# Tuning an antibody Fv against an archaeal Alba protein

The target is the DNA/RNA-binding protein Alba from Candidatus Bathyarchaeota archaeon: MEALGEVFIGKKPAMNYVSAALLQLAEKSKICVKARGRMIAKAVTVAEMIKRFNKNIDVESIKIGSEERTAENAGRTRYVSIIEILLSKKEA

The starting Fv is: VH: EVQLLESGGGLVQPGGSLRLSCAASGFTVLKSLMSWVRQAPGKGLEWVSAIFIGGDSTYYADSVKGRFTISRDNSKNTLYLQMNSLRAEDTAVYYCAKMFFGEDDEDFWGQGTLVTVSS VL: DIVMTQSPDSLAVSLGERATINCKSSQSLLEFDPDGIFRAWYQQKPGQPPKLLIYWASNRASGVPDRFSGSGSGTDFTLTISSLQAEDVAVYYCQQQYDLPFTFGQGTKVEIK

Predicted complex (target, then binder):
């Protein structure tokens, strides 16, 4: 059982990210669901759906923060909110 | 090309057992949502059991819990349904299906295998 | 288990006319996901296994003609065949994929009037 997978939440339907995460959990012991800005609510949805479809998975930790946004034409530093939801297999 | 081929159906007495097999080709059973769906003669579809993508998470309809066991053999790319303590109401065509889940916009079903439970 | 109730049980429609099938779930299949990913419709023609028609409430599966459409939210959703064709004679099933077990409706038989 390898350590950590990742799923970055984007504009595709939520179920696409759920199925990718479930597939990685066949080979990995943990999966980190990551999102930025307006995708944060969707990341929470995806994490909850993963738990619904795999009863052996639970949220281990949730990390929130900010990242400096690289703005091509902005001229000013901007920040975007982030979330990282770590899901792992429950202990037997 | 995706194919699902069920086998193992037949006539059995109440209380007996059967093991259904579903040989899959054209995709990987481990990476798919696989289900058994049954249809009694002249009746509608009844979802029976599923095994989820990437794990051993298995699920059963209330009507079969404790009596039926879904499993897979990844080395043979084959899905199984072990049916114990069979009852007359279990008489149906049993379909093996790769259900839609995630990125594909298609499902795939086998032709079905008939299970008849009668004295 | 979430119970899916279809209406009508059978429906006779003239060729070229509109057919409408309703499905009601025993609890809401919606909420914090606007994609509506918990609803599907299947078609089963005589002597054949079922085939997916509509996924995620309103998306047509591969090869499904555009006369088929799905809609609805919460507990109520609808399959519409805008102009019935002879090859559309079948039994239609709704399915929920919100919570396990992923239950089917009892089916609606569509026939030519």
């Amino acid at each position: 059982m390898e350590a950590l997978g990742e799923v970055f939440i984007g504009k595709k339907p939520a179920m696409n990210y759920v199925s990718a995460a479930l597939l990685q959990l066949a080979e990995k012991s943990k999966i980190c669901v990551k999102a930025r800005g307006r995708m944060i609510a969707k990341a929470v949805t995806v994490a909850e759906m993963i738990k619904r479809f795999n009863k052996n998975i639970d949220v281990e930790s949730i990390k929130i923060g900010s990242e400096e946004r690289t703005a091509e034409n902005a001229g000013r530093t901007r920040y975007v909110s982030i979330i990282e939801i770590l899901l792992s297999k429950k202990e037997a | 090309e995706v194919q699902l081929l069920e086998s193992g159906g037949g006539l059995v007495q109440p209380g007996g057992s059967l093991r259904l097999s579903c040989a899959a080709s054209g995709f990987t059973v481990l990476k798919s949502l696989m289900s058994w769906v049954r249809q009694a003669p002249g009746k509608g579809l009844e979802w029976v059991s599923a095994i989820f993508i990437g794990g051993d998470s298995t699920y059963y309809a209330d009507s079969v819990k404790g009596r039926f066991t879904i499993s897979r053999d990844n080395s043979k790319n084959t899905l199984y349904l072990q049916m114990n303590s069979l009852r007359a109401e279990d008489t149906a065509v049993y379909y093996c299906a790769k259900m839609f889940f995630g990125e594909d916009d298609e499902d795939f079903w086998g032709q079905g295998t008939l299970v008849t439970v009668s004295s | 288990d979430i119970v899916m109730t279809q209406s009508p049980d059978s429906l006779a429609v003239s060729l070229g006319e509109r057919a409408t099938i309703n499905c009601k779930s025993s609890q809401s299949l919606l909420e914090f996901d606007p994609d509506g990913i918990f609803r599907a419709w299947y078609q089963q023609k005589p002597g054949q296994p079922p085939k997916l028609l509509i996924y995620w409430a309103s998306n047509r599966a591969s090869g499904v003609p555009d006369r088929f459409s799905g809609s609805g939210s919460g507990t109520d959703f609808t399959l519409t065949i805008s102009s019935l064709q002879a090859e559309d004679v079948a039994v239609y099933y709704c399915q929920q994929q919100y919570d396990l077990p992923f239950t089917f409706g009892q089916g609606t038989k569509v026939e030519i009037k």

The site is mostly helical, spanning Pro13 to Ala26 and Ala41 to Asn56. Hydrophobic Met15, Leu22, Leu23, Met49 and Phe53 lie alongside polar Asn16, Arg52, Asn54 and Lys55. Binder residues carry HC (heavy chain) or LC (light chain), and unprefixed residues are the target's. Numbering is sequential along each chain. All structures and binding outcomes here are computer predictions, not measurements.

## Variant 1

HC Ile53→Leu / LC Leu100→Val raises predicted affinity, and both mutations carry forward. In CDR-H2, leucine covers Leu22 and Leu23 as isoleucine did, while LC position 100 has no steady contact either way. Leucine's branching may suit this hydrophobic patch, but the contacts don't clearly explain the gain.

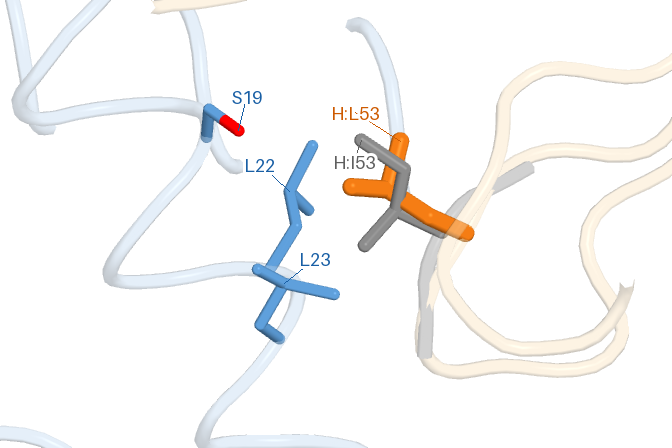
HC Ile53→Leu beside Ser19, Leu22 and Leu23, with the old side chain gray, the new one orange and target residues blue. Each close-up shows one of several predicted models, with close polar atoms joined by dashes; the text goes by what most predictions agree on, which may be fewer bonds.

## Variant 2

With HC Phe52→Val / HC Phe101→Ala / LC Phe38→Met / LC Tyr98→Gly, predicted affinity falls sharply, and the complex cannot be modelled reliably. HC Phe101 in CDR-H3 had spanned Met15, Val18, Ser19, Leu22 and Phe53. The other rings met Phe53, Met49 and Arg52, respectively. Stripping them together probably removes too much contact surface.

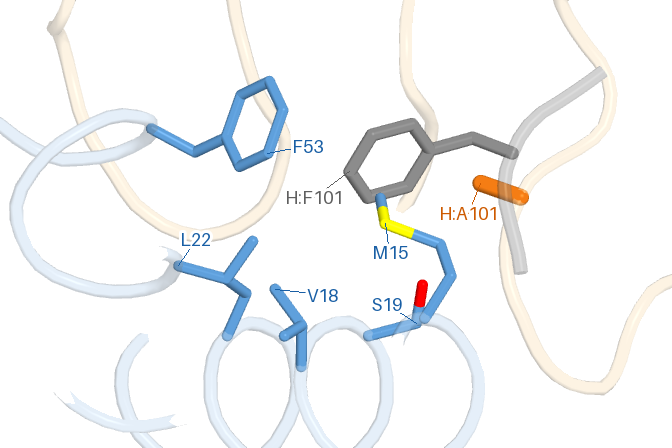
HC Phe101→Ala with Met15, Val18, Ser19, Leu22 and Phe53.

## Variant 3

Predicted affinity falls for HC Gly54→Tyr / HC Gly102→Lys / LC Phe38→Leu / LC Tyr98→His. HC Tyr54 leans on Ala26, replacing glycine's backbone hydrogen bond there. LC His98 only grazes Arg52, which tyrosine held through packing and a backbone hydrogen bond. LC Leu38 trades Met49 for Met15, and HC Lys102 makes little contact. The lost hydrogen bonds are plausible contributors.

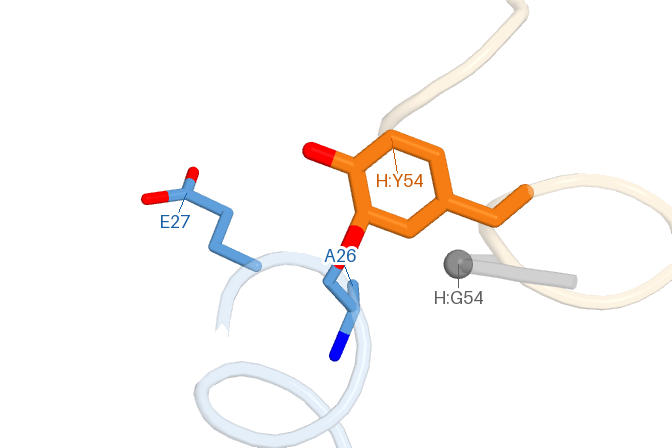
HC Gly54→Tyr near Ala26 and Glu27, with the old binder laid onto the new pose.

## Variant 4

HC Glu103→Pro / LC Gly36→Thr lifts predicted affinity and becomes the best design so far. Proline gives up a salt bridge with Lys12 but rests against Pro13 and Asn16, while threonine brushes Met15 and Met49. Elsewhere, HC Tyr59 now hydrogen-bonds to the backbones of Phe53 and Lys55. Both mutations restrict backbone motion, which may steady their loops.

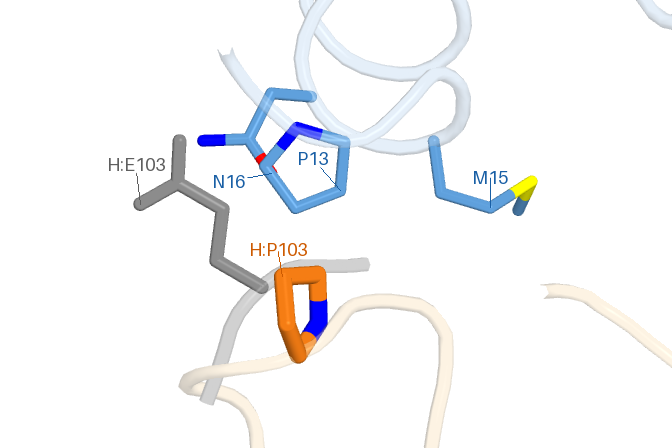
HC Glu103→Pro with Pro13, Met15 and Asn16, the old binder superimposed on the new pose.

## Variant 5

HC Ser57→Asn / LC Val100→Pro lowers predicted affinity. Asparagine keeps serine's hydrogen bond to the Phe53 backbone and its contact with Asn54, and proline stays at the fringe near Arg52 and Lys55. The contacts offer no clear explanation, though proline might constrain CDR-L3 awkwardly.

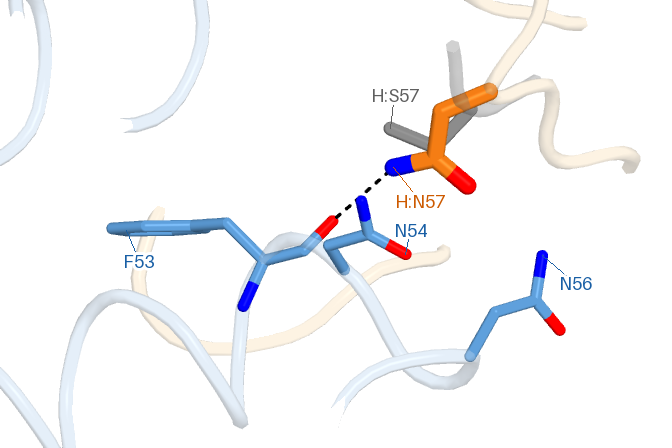
HC Ser57→Asn next to Phe53, Asn54 and Asn56.

## Variant 6

Predicted affinity rises with HC Leu30→Ser / HC Ser57→Asn / LC Phe38→Leu / LC Arg39→Leu, and all four are kept. HC Asn57 now hydrogen-bonds to Asn54. LC Leu38 retains Met15 and Phe53 but releases Met49, and LC Phe32 gains Ala41, suggesting that CDR-L1 settles differently. HC Ser30 hardly reaches the target, and LC Leu39 has no steady contact. HC Asn57 and LC Leu38 each appeared in an earlier losing variant, so their companions evidently matter.

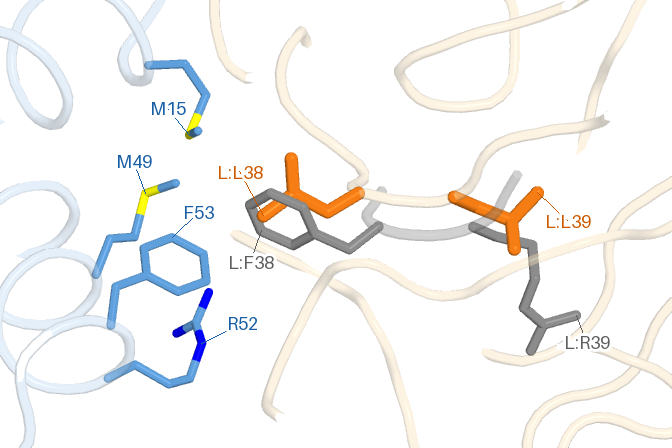
LC Phe38→Leu / LC Arg39→Leu with Met15, Met49, Arg52 and Phe53.

## Variant 7

HC Gly54→Ser / HC Gly102→Ala / HC Pro103→Leu / LC Val100→Met leaves predicted affinity about level, so variant 6 remains the best design so far. HC Ser54 skims the helix around Ala26, and HC Ala102 meets Asn16. HC Leu103 contacts Pro13 and makes a backbone hydrogen bond to Asn16, while LC Met100 reaches Phe53. These positions seem to tolerate some change, but the added contacts bring no net benefit.

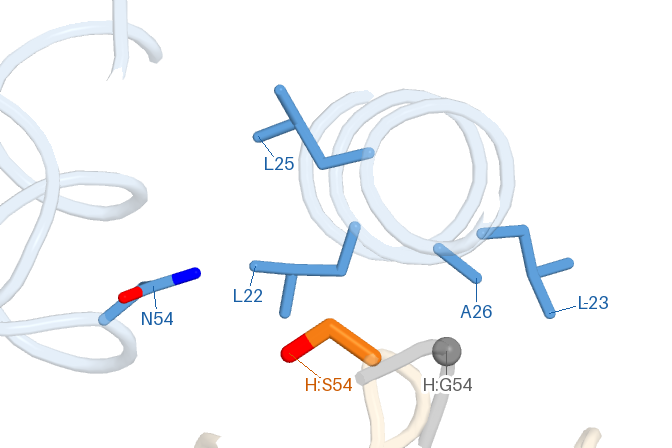
HC Gly54→Ser among Leu22, Leu23, Leu25, Ala26 and Asn54.

## Variant 8

HC Phe52→Arg / HC Tyr59→Thr / HC Phe101→Val / LC Leu38→Phe sends predicted affinity far down, with no dependable binding pose. All four original residues touched Phe53 or its backbone. A charge in place of a hydrophobic ring, plus shorter side chains at HC 59 and 101, probably dismantles that cluster.

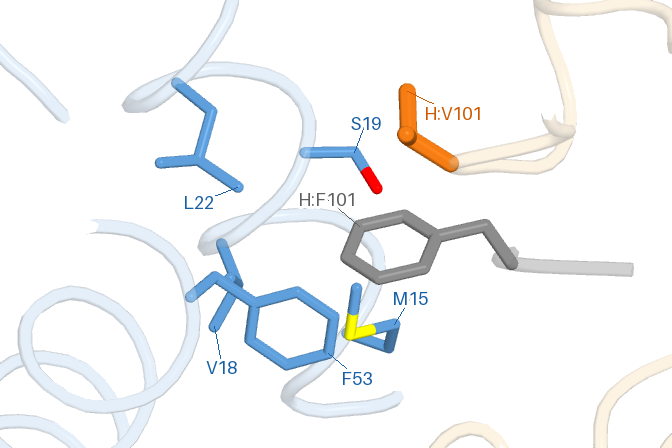
HC Phe101→Val facing Met15, Val18, Ser19, Leu22 and Phe53.

## Variant 9

For HC Tyr59→Asp / LC Glu31→Arg, predicted affinity drops. Aspartate forms a salt bridge with Lys55 but loses tyrosine's hydrogen bonds to the target backbone. LC Glu31 had paired with Arg52 and touched Met49, whereas arginine brings a like charge close to Arg52. LC Asp99 switches its salt bridge from Lys55 to Arg52, apparently without making up the loss.

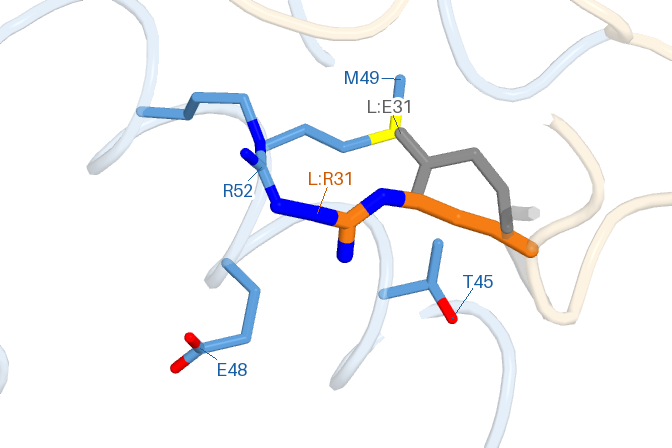
LC Glu31→Arg with Thr45, Glu48, Met49 and Arg52.

## Variant 10

Predicted affinity declines with HC Tyr59→Gly / LC Tyr98→Arg. Glycine gives up tyrosine's hold on the Phe53–Lys55 stretch. LC Arg98 keeps the packing and backbone hydrogen bond with Arg52 but puts positive charge beside it. Either the missing tyrosine or repulsion could be responsible.

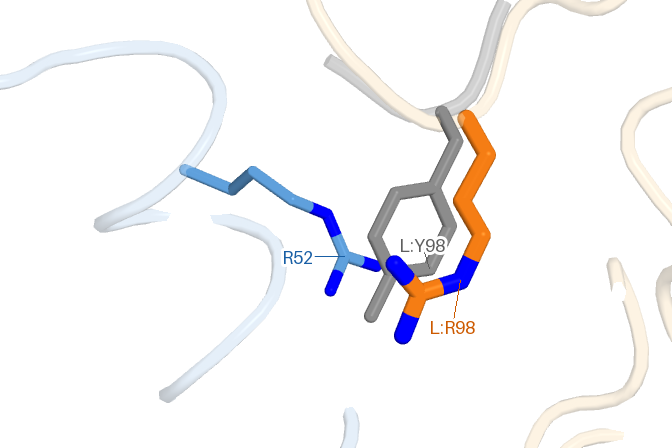
LC Tyr98→Arg beside Arg52.

## Variant 11

LC Leu30→Pro / LC Thr36→Ser reduces predicted affinity. Serine exchanges threonine's contact with Met15 for a hydrogen bond to the Ala14 backbone. LC position 30 has no steady contact before or after, yet neighboring LC Glu31 loses Met49 and Arg52, and LC Phe32 loses Ala41. Proline may be reshaping CDR-L1.

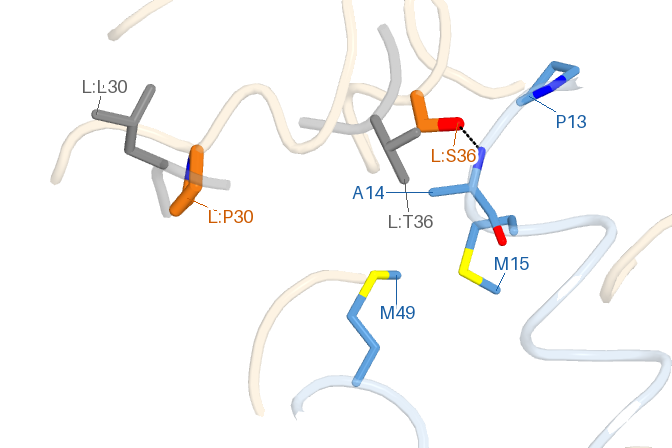
LC Thr36→Ser / LC Leu30→Pro with Pro13, Ala14, Met15 and Met49.

## Variant 12

With HC Gly55→Phe / LC Glu31→Asp, predicted affinity slips. Aspartate preserves the Arg52 salt bridge and Met49 contact. Phenylalanine reaches Lys89 and makes a backbone hydrogen bond to Asn56, but HC Lys31 loses Leu23, HC Leu53 loses Ser19, and HC Tyr59 loses its bond to Phe53. The new bulk may displace the heavy-chain loops.

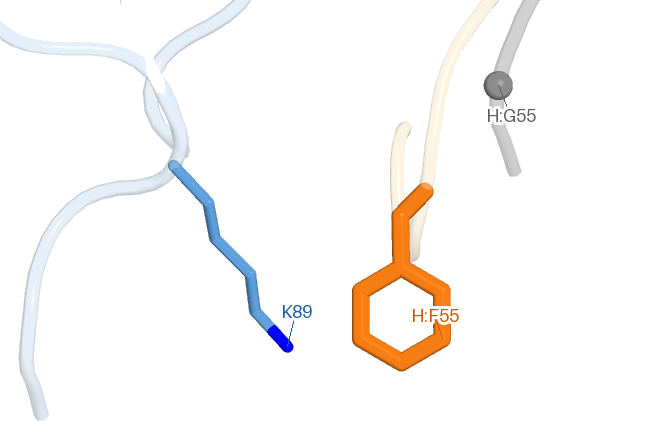
HC Gly55→Phe near Lys89, with the old binder overlaid on the new pose.

## Variant 13

HC Tyr59→Asp / LC Phe102→Leu also brings predicted affinity down. This time aspartate finds no lasting partner, not even Lys55. Leucine in CDR-L3 loses the contact that phenylalanine made with Phe53. Both positions appear to need the reach of an aromatic side chain.

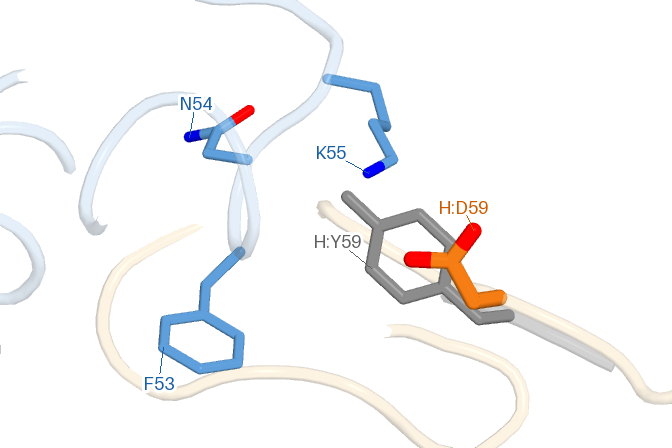
HC Tyr59→Asp with Phe53, Asn54 and Lys55.

## Variant 14

Predicted affinity falls steeply for HC Gly54→Leu / LC Thr36→Val. Both residues gain contacts, leucine against Leu25, Ala26 and Asn54, and valine against Pro13 and Ala14 as well as Met15. However, HC Leu53 comes away from Ser19 and Leu22, and HC Tyr59 loses its bond to Phe53. The leucine may wedge CDR-H2 off the surface.

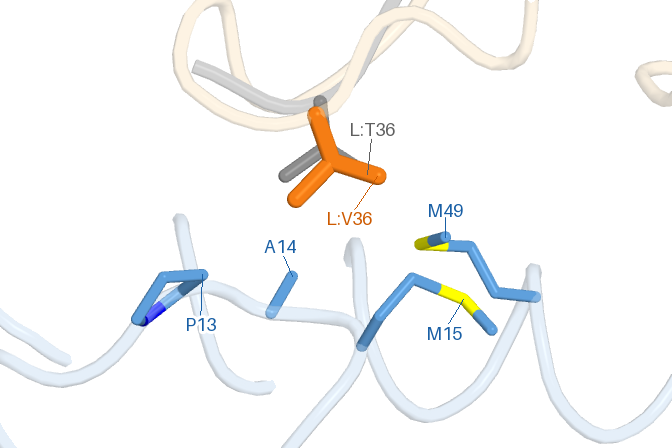
LC Thr36→Val beside Pro13, Ala14, Met15 and Met49.

## Variant 15

HC Phe52→Thr / HC Leu53→Ser / LC Phe32→Met / LC Phe102→Ser causes a large fall in predicted affinity. HC Thr52 only grazes Phe53, while LC Ser102 and the unchanged HC Phe101 lose it. HC Ser53 scarcely meets Leu22 and Leu23, and LC Met32 keeps Thr45 but not Ala41. Small polar residues probably leave the hydrophobic patches poorly covered.

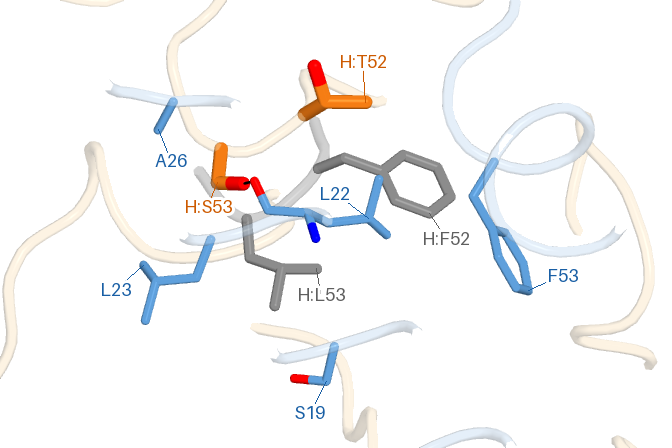
HC Leu53→Ser / HC Phe52→Thr with Ser19, Leu22, Leu23, Ala26 and Phe53.

## Variant 16

With HC Phe52→Leu / HC Gly54→Leu, predicted affinity is much lower. HC Leu52 still touches Phe53, and HC Leu54 again meets Leu25, Ala26 and Asn54. As in variant 14, HC Leu53 loses Ser19 and HC Tyr59 loses its bond to Phe53, and here HC Phe101 also loses Val18. The repeated pattern suggests crowding at HC 54, though the missing ring may contribute.

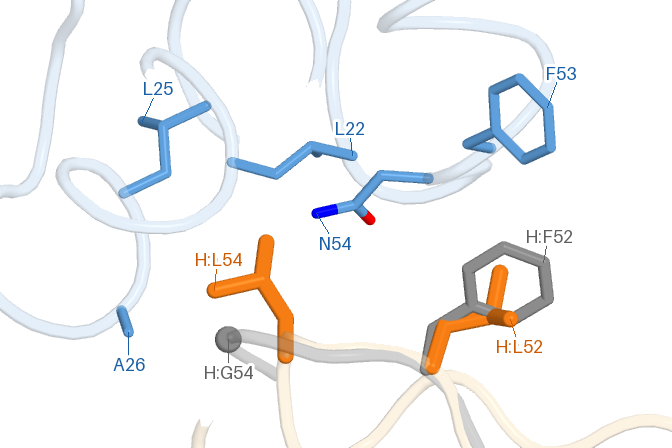
HC Gly54→Leu / HC Phe52→Leu with Leu22, Leu25, Ala26, Phe53 and Asn54, the old binder laid onto the new pose.

## What this target wants

Variant 6 is the best overall, with a confidently modelled interface and far higher predicted affinity than the start. It carries HC Leu30→Ser / HC Ile53→Leu / HC Ser57→Asn / HC Glu103→Pro / LC Gly36→Thr / LC Phe38→Leu / LC Arg39→Leu / LC Leu100→Val.

Its sequence is: VH: EVQLLESGGGLVQPGGSLRLSCAASGFTVSKSLMSWVRQAPGKGLEWVSAIFLGGDNTYYADSVKGRFTISRDNSKNTLYLQMNSLRAEDTAVYYCAKMFFGPDDEDFWGQGTLVTVSS VL: DIVMTQSPDSLAVSLGERATINCKSSQSLLEFDPDTILLAWYQQKPGQPPKLLIYWASNRASGVPDRFSGSGSGTDFTLTISSLQAEDVAVYYCQQQYDVPFTFGQGTKVEIK

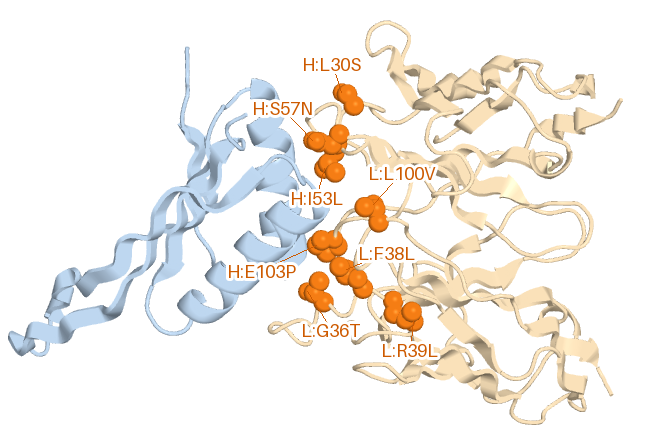
The final complex, with the target pale blue, the binder pale orange and side chains that differ from the start as orange spheres.

Mutations always came in groups, so preferences at single positions are inferences. The predictions favor a hydrophobic core, with aromatic rings at HC 52, HC 101 and LC 102 around Phe53, and HC Leu53 over Leu22 and Leu23. LC Thr36, LC Leu38 and LC Trp56 join HC Phe101 against Met15.

At the polar edge, they favor HC Tyr59 bonding to the target backbone, HC Asn57 near Asn54, and LC Tyr98 against Arg52. Acidic LC Glu31 and LC Asp99 complement Arg52 and Lys55.

The predictions argue against shrinking the core rings, placing positive charge beside Arg52, or putting proline at LC 30 or 100. They also favor keeping HC 54 and 55 small, since bulk there adds local contacts while others are lost across the interface.